# Minibinder replacements against a lipocalin-family target

The target is a lipocalin/cytosolic fatty-acid binding domain-containing protein.

Target sequence: MKGLAILLLITLSSFSAEKNTPVAKIELKKYAGTWYSLYSIPTIFDKGSRETITRYTLNNEGYYDVLTTYKKPSDETTYSRKSKMFPSEKGQNGELKAQFIWPIKVDYWIIELADDYSYVVVGHPDRKFLFIMSRNQKMAKNVYDEIVARCKAKGYEINKLTSQMH

Starting binder: QTLQEAVDIVAEQAKKLPGNDRADYVFLQFRILLKQANGDEETNAELKKIMKELMREVIRSYPGGKGMTDEQVDARAQKVVDLMDSMINQ

Modelled complex:
Amino acid sequence: MKGLAILLLITLSSFSAEKNTPVAKIELKKYAGTWYSLYSIPTIFDKGSRETITRYTLNNEGYYDVLTTYKKPSDETTYSRKSKMFPSEKGQNGELKAQFIWPIKVDYWIIELADDYSYVVVGHPDRKFLFIMSRNQKMAKNVYDEIVARCKAKGYEINKLTSQMH
Amino acid sequence: QTLQEAVDIVAEQAKKLPGNDRADYVFLQFRILLKQANGDEETNAELKKIMKELMREVIRSYPGGKGMTDEQVDARAQKVVDLMDSMINQ
Repeated sequence: MKGLAILLLITLSSFSAEKNTPVAKIELKKYAGTWYSLYSIPTIFDKGSRETITRYTLNNEGYYDVLTTYKKPSDETTYSRKSKMFPSEKGQNGELKAQFIWPIKVDYWIIELADDYSYVVVGHPDRKFLFIMSRNQKMAKNVYDEIVARCKAKGYEINKLTSQMH
Repeated sequence: QTLQEAVDIVAEQAKKLPGNDRADYVFLQFRILLKQANGDEETNAELKKIMKELMREVIRSYPGGKGMTDEQVDARAQKVVDLMDSMINQ
């Protein structure tokens, strides 16, 4: 009851002009496939990573098998990691759960998604991370600048954004 | 004492949840407890030890955990504790 609400207060966020909410609808099949992580406020899984590419494959059980490839700083070896991502049980909306370490699930909020699925912005209810991903290895500067401005307005710490150096 | 009482409540509440929610519940509650310990190293170590033991039981209760050896369950529980630790330490 009231004790569980204390948990959320520990992660206090700054005031923001815009709400941090997931998009109302996504098409799981259109979201599948390859995404290039261009810029991120990293998680522990991608801290220091560069050239991160994530491939989502929708399986027969209705969730994604996830393959992520990346490089480490000053290391040309390509590393990979497998994980899972589960769609919302409330329908096809932007509130998913990523499972990097079974059995723990982490909130994965699609907070912006281009109408043509050319780019996506993935965040978190407590703004703990931010991924700006694209179907292409490059993003126009004006598009990037507008995305960053909107993320800042939602309370994300955009000064922590790092380039994935594709 | 007070932390032990909170831990006992978490363990009892986790048993009342459907199996697929238990791990996330334990993880969330221990995140709160570690934040409340405010970086006290002795308290943090004790909480992580207890969390690991609870997570071993929870992992074993999952269909995917029933076929795991004790060593596999221990290693998996430790990975979960390490995830918690890294999220608290930023």

All structures and binding effects here are computed predictions, not measurements.

## Design 1: lysine 35 to aspartate, isoleucine 59 to valine, tyrosine 62 to phenylalanine

Problem: Would this design outcompete the starting binder for the target?

Solution: No, it is predicted to lose. The binder's Ile59 and Tyr62 originally rest against target Trp102 and Pro103, while its Lys35 makes no lasting contact. The variant cannot be placed reliably. Trimming that packing may be responsible, but no replacement is tested alone.

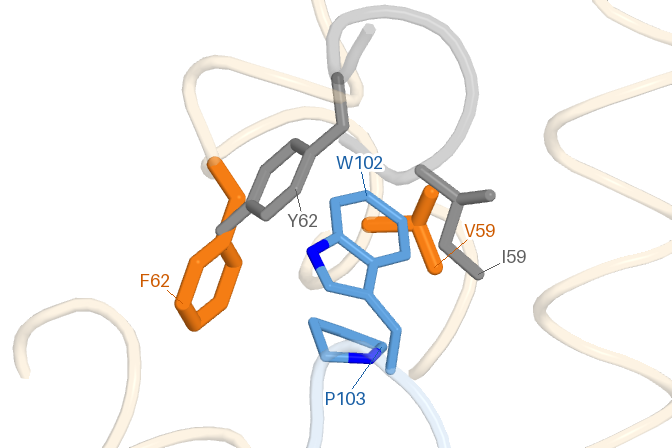
Isoleucine 59 to valine and tyrosine 62 to phenylalanine, with old side chains gray, new ones orange, and target Trp102 and Pro103 blue. Here and below, any dashes link polar atoms that lie close in one sampled model; a bond that most other predictions lack is treated as absent in the text.

## Design 2: glycine 64 to lysine

Problem: Label this replacement as a gain, a loss or neutral for binding.

Solution: A predicted loss. Gly64, in a binder loop, only grazes target Trp102, and with lysine no clear binding arrangement emerges. The loop may need glycine's flexibility.

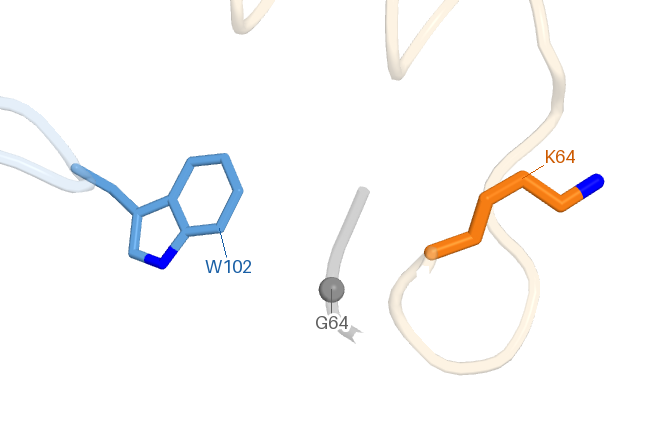
Glycine 64 to lysine, overlaid on the earlier pose near target Trp102.

## Design 3: glutamine 29 to phenylalanine, arginine 31 to lysine, glycine 65 to tyrosine

Problem: True or false: these replacements would favor binding.

Solution: False; they are expected to disfavor it, so the start remains the best design so far. There, binder Gln29 has no stable contact, Arg31 lies near the target's similarly charged Lys128, and Gly65 brushes target Trp102. The variant's placement is uncertain, leaving the cause unresolved.

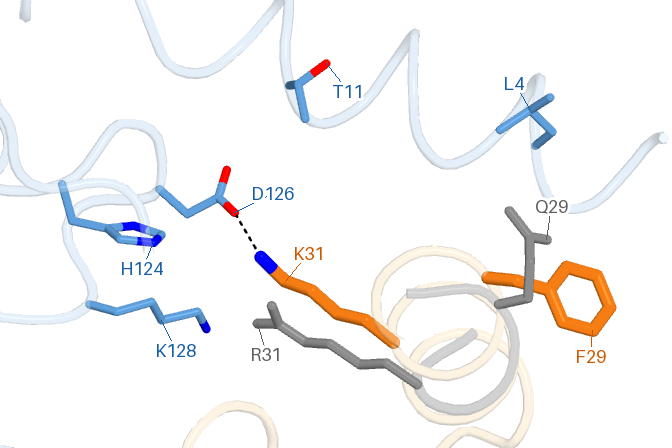
Arginine 31 to lysine and glutamine 29 to phenylalanine, with target residues including His124, Asp126 and Lys128.

## Design 4: methionine 87 to phenylalanine

Problem: Estimate whether this replacement improves, impairs or maintains binding.

Solution: It likely improves predicted binding, and is carried forward. Met87, in the binder's fourth helix, has no consistent partner. Phenylalanine packs against target Val106, Lys128 and Phe129 and makes a backbone hydrogen bond to Lys128. The binder shifts, and its Arg31 gains a salt bridge with target Asp126. The rigid ring probably covers nonpolar surface that methionine leaves exposed.

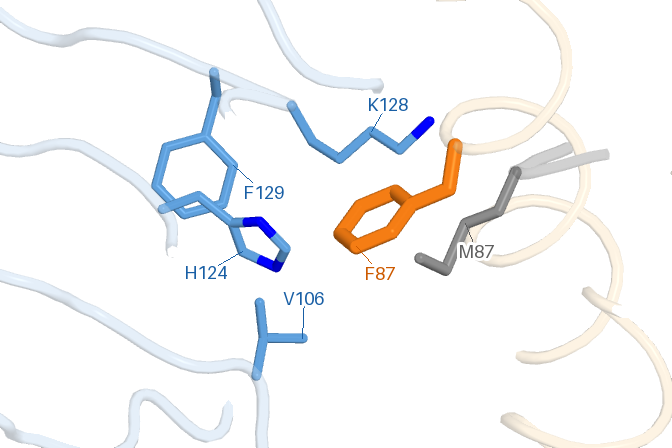
Methionine 87 to phenylalanine, with target Val106, His124, Lys128 and Phe129.

## Design 5: aspartate 24 to tyrosine

Problem: Would this variant outcompete the best design so far?

Solution: No, it is predicted to lose heavily. Asp24, in the binder's second helix, hydrogen-bonds to the backbone of target Lys105. With tyrosine, no dependable complex is modelled, perhaps because the bulky ring cannot preserve that bond.

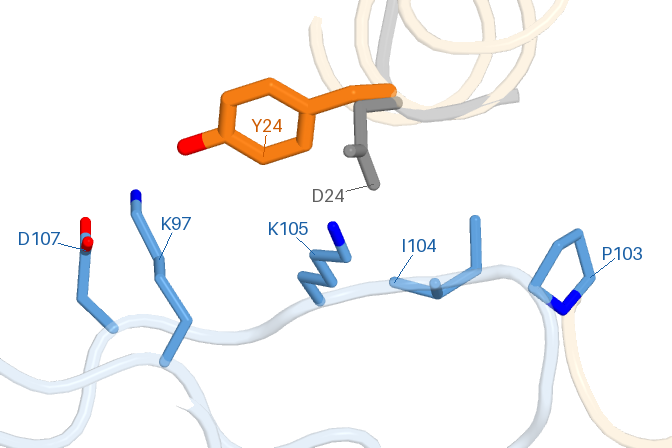
Aspartate 24 to tyrosine, overlaid on the earlier pose near target Lys97, Ile104 and Lys105.

## Design 6: phenylalanine 27 to leucine

Problem: Is this a gain, a loss or neutral for binding?

Solution: A large predicted loss. Phe27, in the binder's second helix, leans on target Ile104, whereas the leucine variant finds no convincing fit. Hydrophobicity alone seems insufficient without the ring's size and shape.

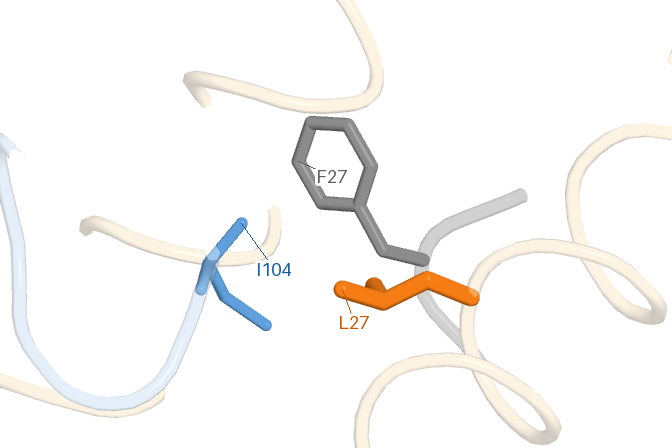
Phenylalanine 27 to leucine beside target Ile104.

## Design 7: arginine 76 to glutamate

Problem: True or false: this replacement would favor binding.

Solution: False; it is expected to disfavor binding strongly. Arg76, in the binder's fourth helix, lies against target Trp102, and glutamate leaves the binder's position unresolved. A long, positive side chain probably suits the electron-rich ring better than a shorter, negative one.

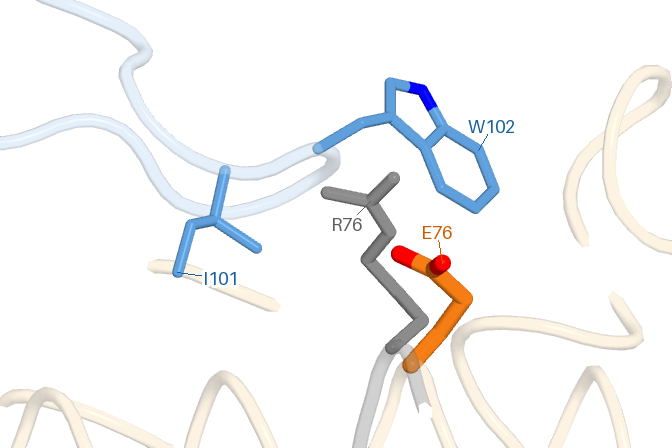
Arginine 76 to glutamate, with target Ile101 and Trp102.

## Design 8: leucine 83 to phenylalanine

Problem: Estimate whether binding improves, worsens or holds.

Solution: Modelled binding improves, making this the best design so far. In the binder's fourth helix, Leu83 touches target Phe45, Ile101 and Ile104. Phenylalanine keeps these partners and reaches target Val106, which binder Phe87 gives up. The larger ring plausibly fills this hydrophobic patch better.

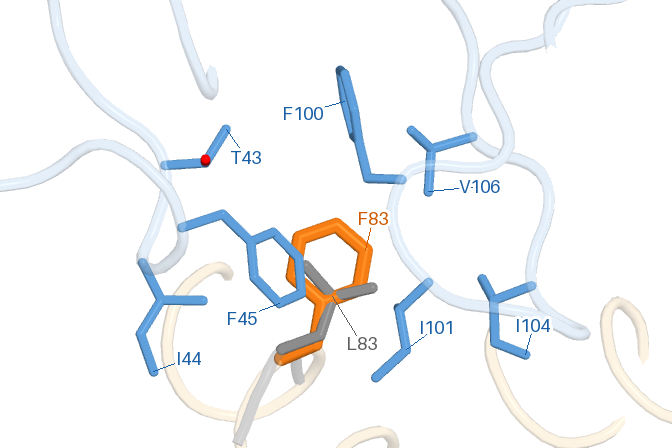
Leucine 83 to phenylalanine, with target Phe45, Ile101, Ile104 and Val106.

## Design 9: tyrosine 62 to methionine

Problem: Would this variant outcompete the best design so far?

Solution: Plausibly not; they look evenly matched in prediction, and tyrosine stays. Either side chain in this binder loop covers target Trp102 and Pro103, suggesting that an aromatic ring is optional here.

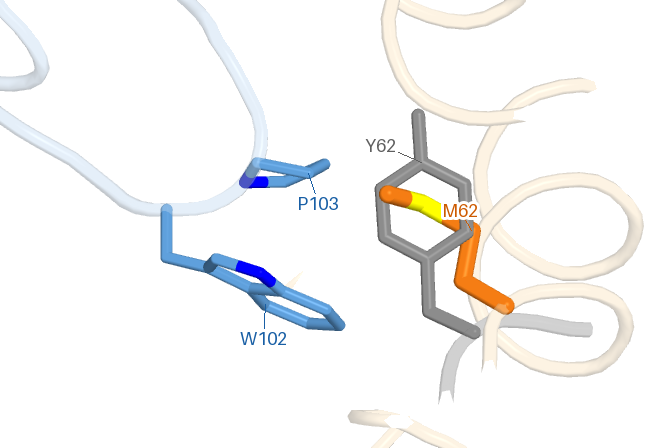
Tyrosine 62 to methionine, with target Trp102 and Pro103.

## Design 10: aspartate 24 to glutamate, glycine 64 to lysine, phenylalanine 83 to leucine

Problem: Label this combination as a gain, a loss or neutral.

Solution: A large computed loss. Binder position 24 trades its hydrogen bond and packing with target Lys105 for a salt bridge with target Lys97. Binder Lys64 settles against target Trp102, while Leu83 loses target Val106 and picks up Ile44. The binder's Arg31 also loses its salt bridge, and its Phe87 loses contact with target His124 and the hydrogen bond to Lys128. The blame cannot be apportioned.

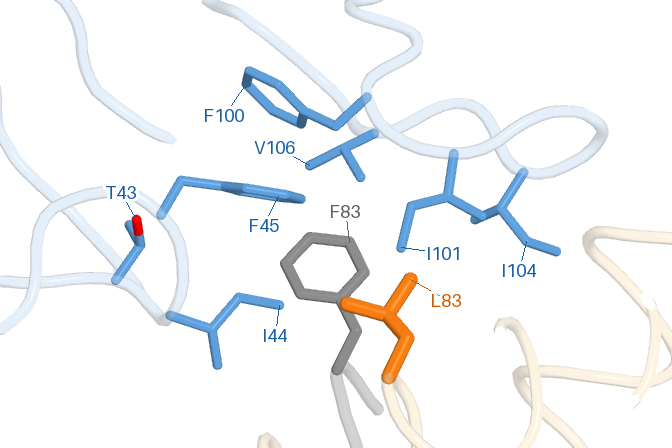
Phenylalanine 83 to leucine, with target Ile44, Phe45, Ile101, Ile104 and Val106.

## Design 11: arginine 31 to glutamate, arginine 56 to lysine, serine 86 to alanine

Problem: True or false: relative to the best design so far, these replacements would favor binding.

Solution: True, by a wide predicted margin, and all three are carried forward. Binder position 86 moves from target Ile44 to Phe45, while position 56 has no steady partner either way. The binder's Ala23, Val80 and Phe83 gain contacts with target Ile104, Ile101 and Phe100, respectively. Yet binder Glu31 replaces the salt bridge to target Asp126 with a meeting of like charges. Better packing may outweigh that cost, but no single replacement can take the credit.

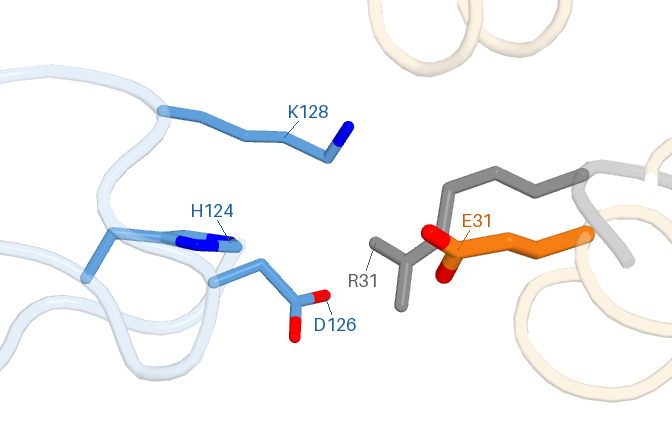
Arginine 31 to glutamate, with target His124, Asp126 and Lys128.

## Design 12: asparagine 20 to glutamate, glutamate 31 to tryptophan, glycine 65 to valine

Problem: Estimate whether this combination improves, impairs or maintains binding.

Solution: It is predicted to impair binding severely. Beforehand, binder Asn20 makes a backbone hydrogen bond to target Lys105, Glu31 sits near target Asp126, and Gly65 skims target Trp102. Afterward, the complex is too uncertain for contacts to explain the loss.

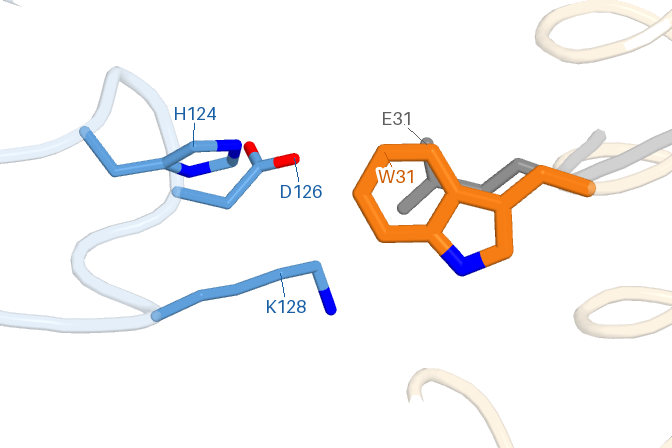
Glutamate 31 to tryptophan, overlaid on the earlier pose near target His124, Asp126 and Lys128.

## Design 13: phenylalanine 83 to methionine

Problem: Would this variant outcompete the best design so far?

Solution: No, it is expected to fall far behind. Methionine keeps target Phe45 and Ile101 but loses Phe100, Ile104 and Val106. Binder Val80 also releases target Ile101, and binder Ala86 slips from target Phe45 to Ile44. A flexible chain apparently cannot span the patch as the ring does.

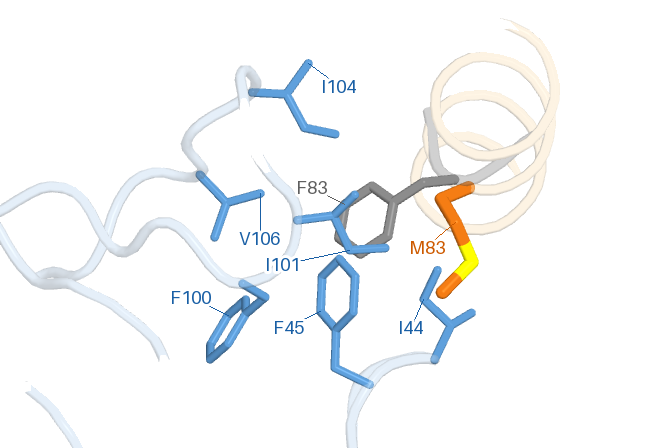
Phenylalanine 83 to methionine, with target Phe45, Phe100, Ile101, Ile104 and Val106.

## Design 14: aspartate 24 to threonine

Problem: Label this replacement as a gain, a loss or neutral.

Solution: A large predicted loss. Threonine retains the hydrogen bond to the backbone of target Lys105, but not the packing and salt bridge that aspartate now makes with it. Binder Ala86 and Phe87 both lose target Phe45. The hydrogen bond alone appears insufficient.

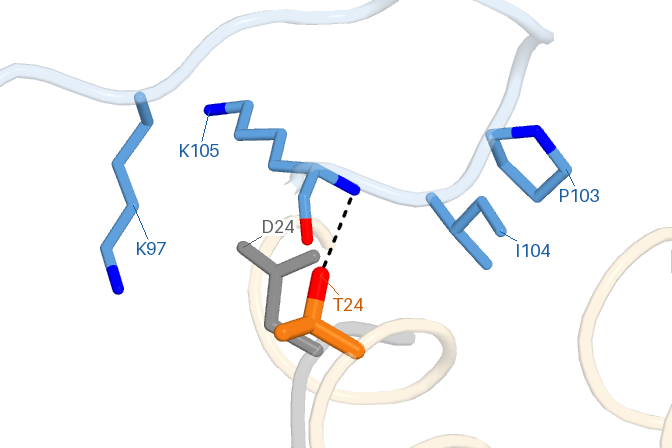
Aspartate 24 to threonine, with target Lys97, Pro103, Ile104 and Lys105.

## Design 15: phenylalanine 27 to arginine

Problem: True or false: this replacement would favor binding.

Solution: False; modelled binding is far worse. Arginine gives up the packing on target Ile104, approaches the target's positive Lys97 and hydrogen-bonds to its Lys105 backbone. Binder Asp24 abandons Lys105 for a salt bridge with Lys97. The new charge seems to disrupt both a nonpolar contact and its polar neighbor.

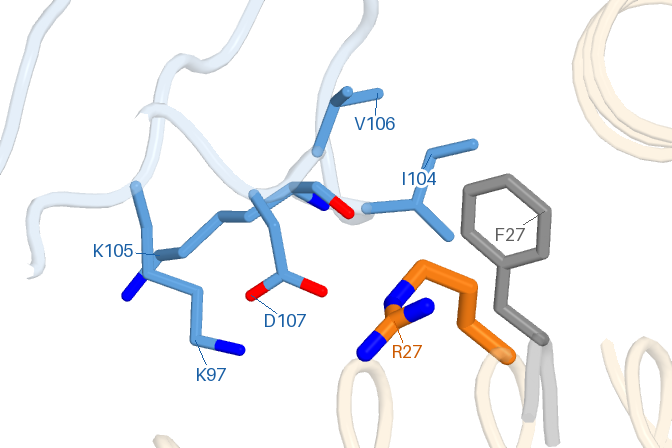
Phenylalanine 27 to arginine, with target Lys97, Ile104 and Lys105.

## What the target wants from a binder

Design 11 is the best overall, with a confidently modelled interface and far better predicted binding than the start. It carries arginine 31 to glutamate, arginine 56 to lysine, leucine 83 to phenylalanine, serine 86 to alanine and methionine 87 to phenylalanine.

Final binder: QTLQEAVDIVAEQAKKLPGNDRADYVFLQFEILLKQANGDEETNAELKKIMKELMKEVIRSYPGGKGMTDEQVDARAQKVVDFMDAFINQ

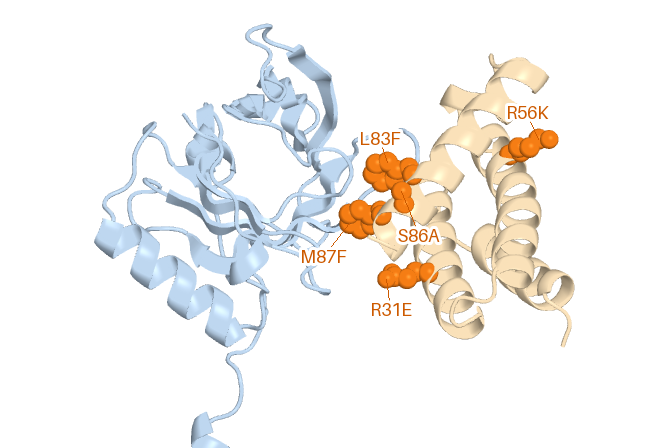
The final complex, with the target pale blue, the binder pale orange and side chains that differ from the start as orange spheres.

The predictions favor phenylalanine at binder positions 27, 83 and 87, covering a hydrophobic target surface that includes Phe45, Ile104, Val106 and Phe129. They also favor aspartate at binder position 24, where its length and charge seem suited to target Lys105. Around target Trp102, they support keeping the binder's Arg76 and Gly64, with tyrosine or methionine at 62. Binder Glu31, Lys56 and Ala86 are supported only as a set.

The predictions argue against leucine or arginine at binder position 27, leucine or methionine at 83, tyrosine or threonine at 24, glutamate at 76 and lysine at 64.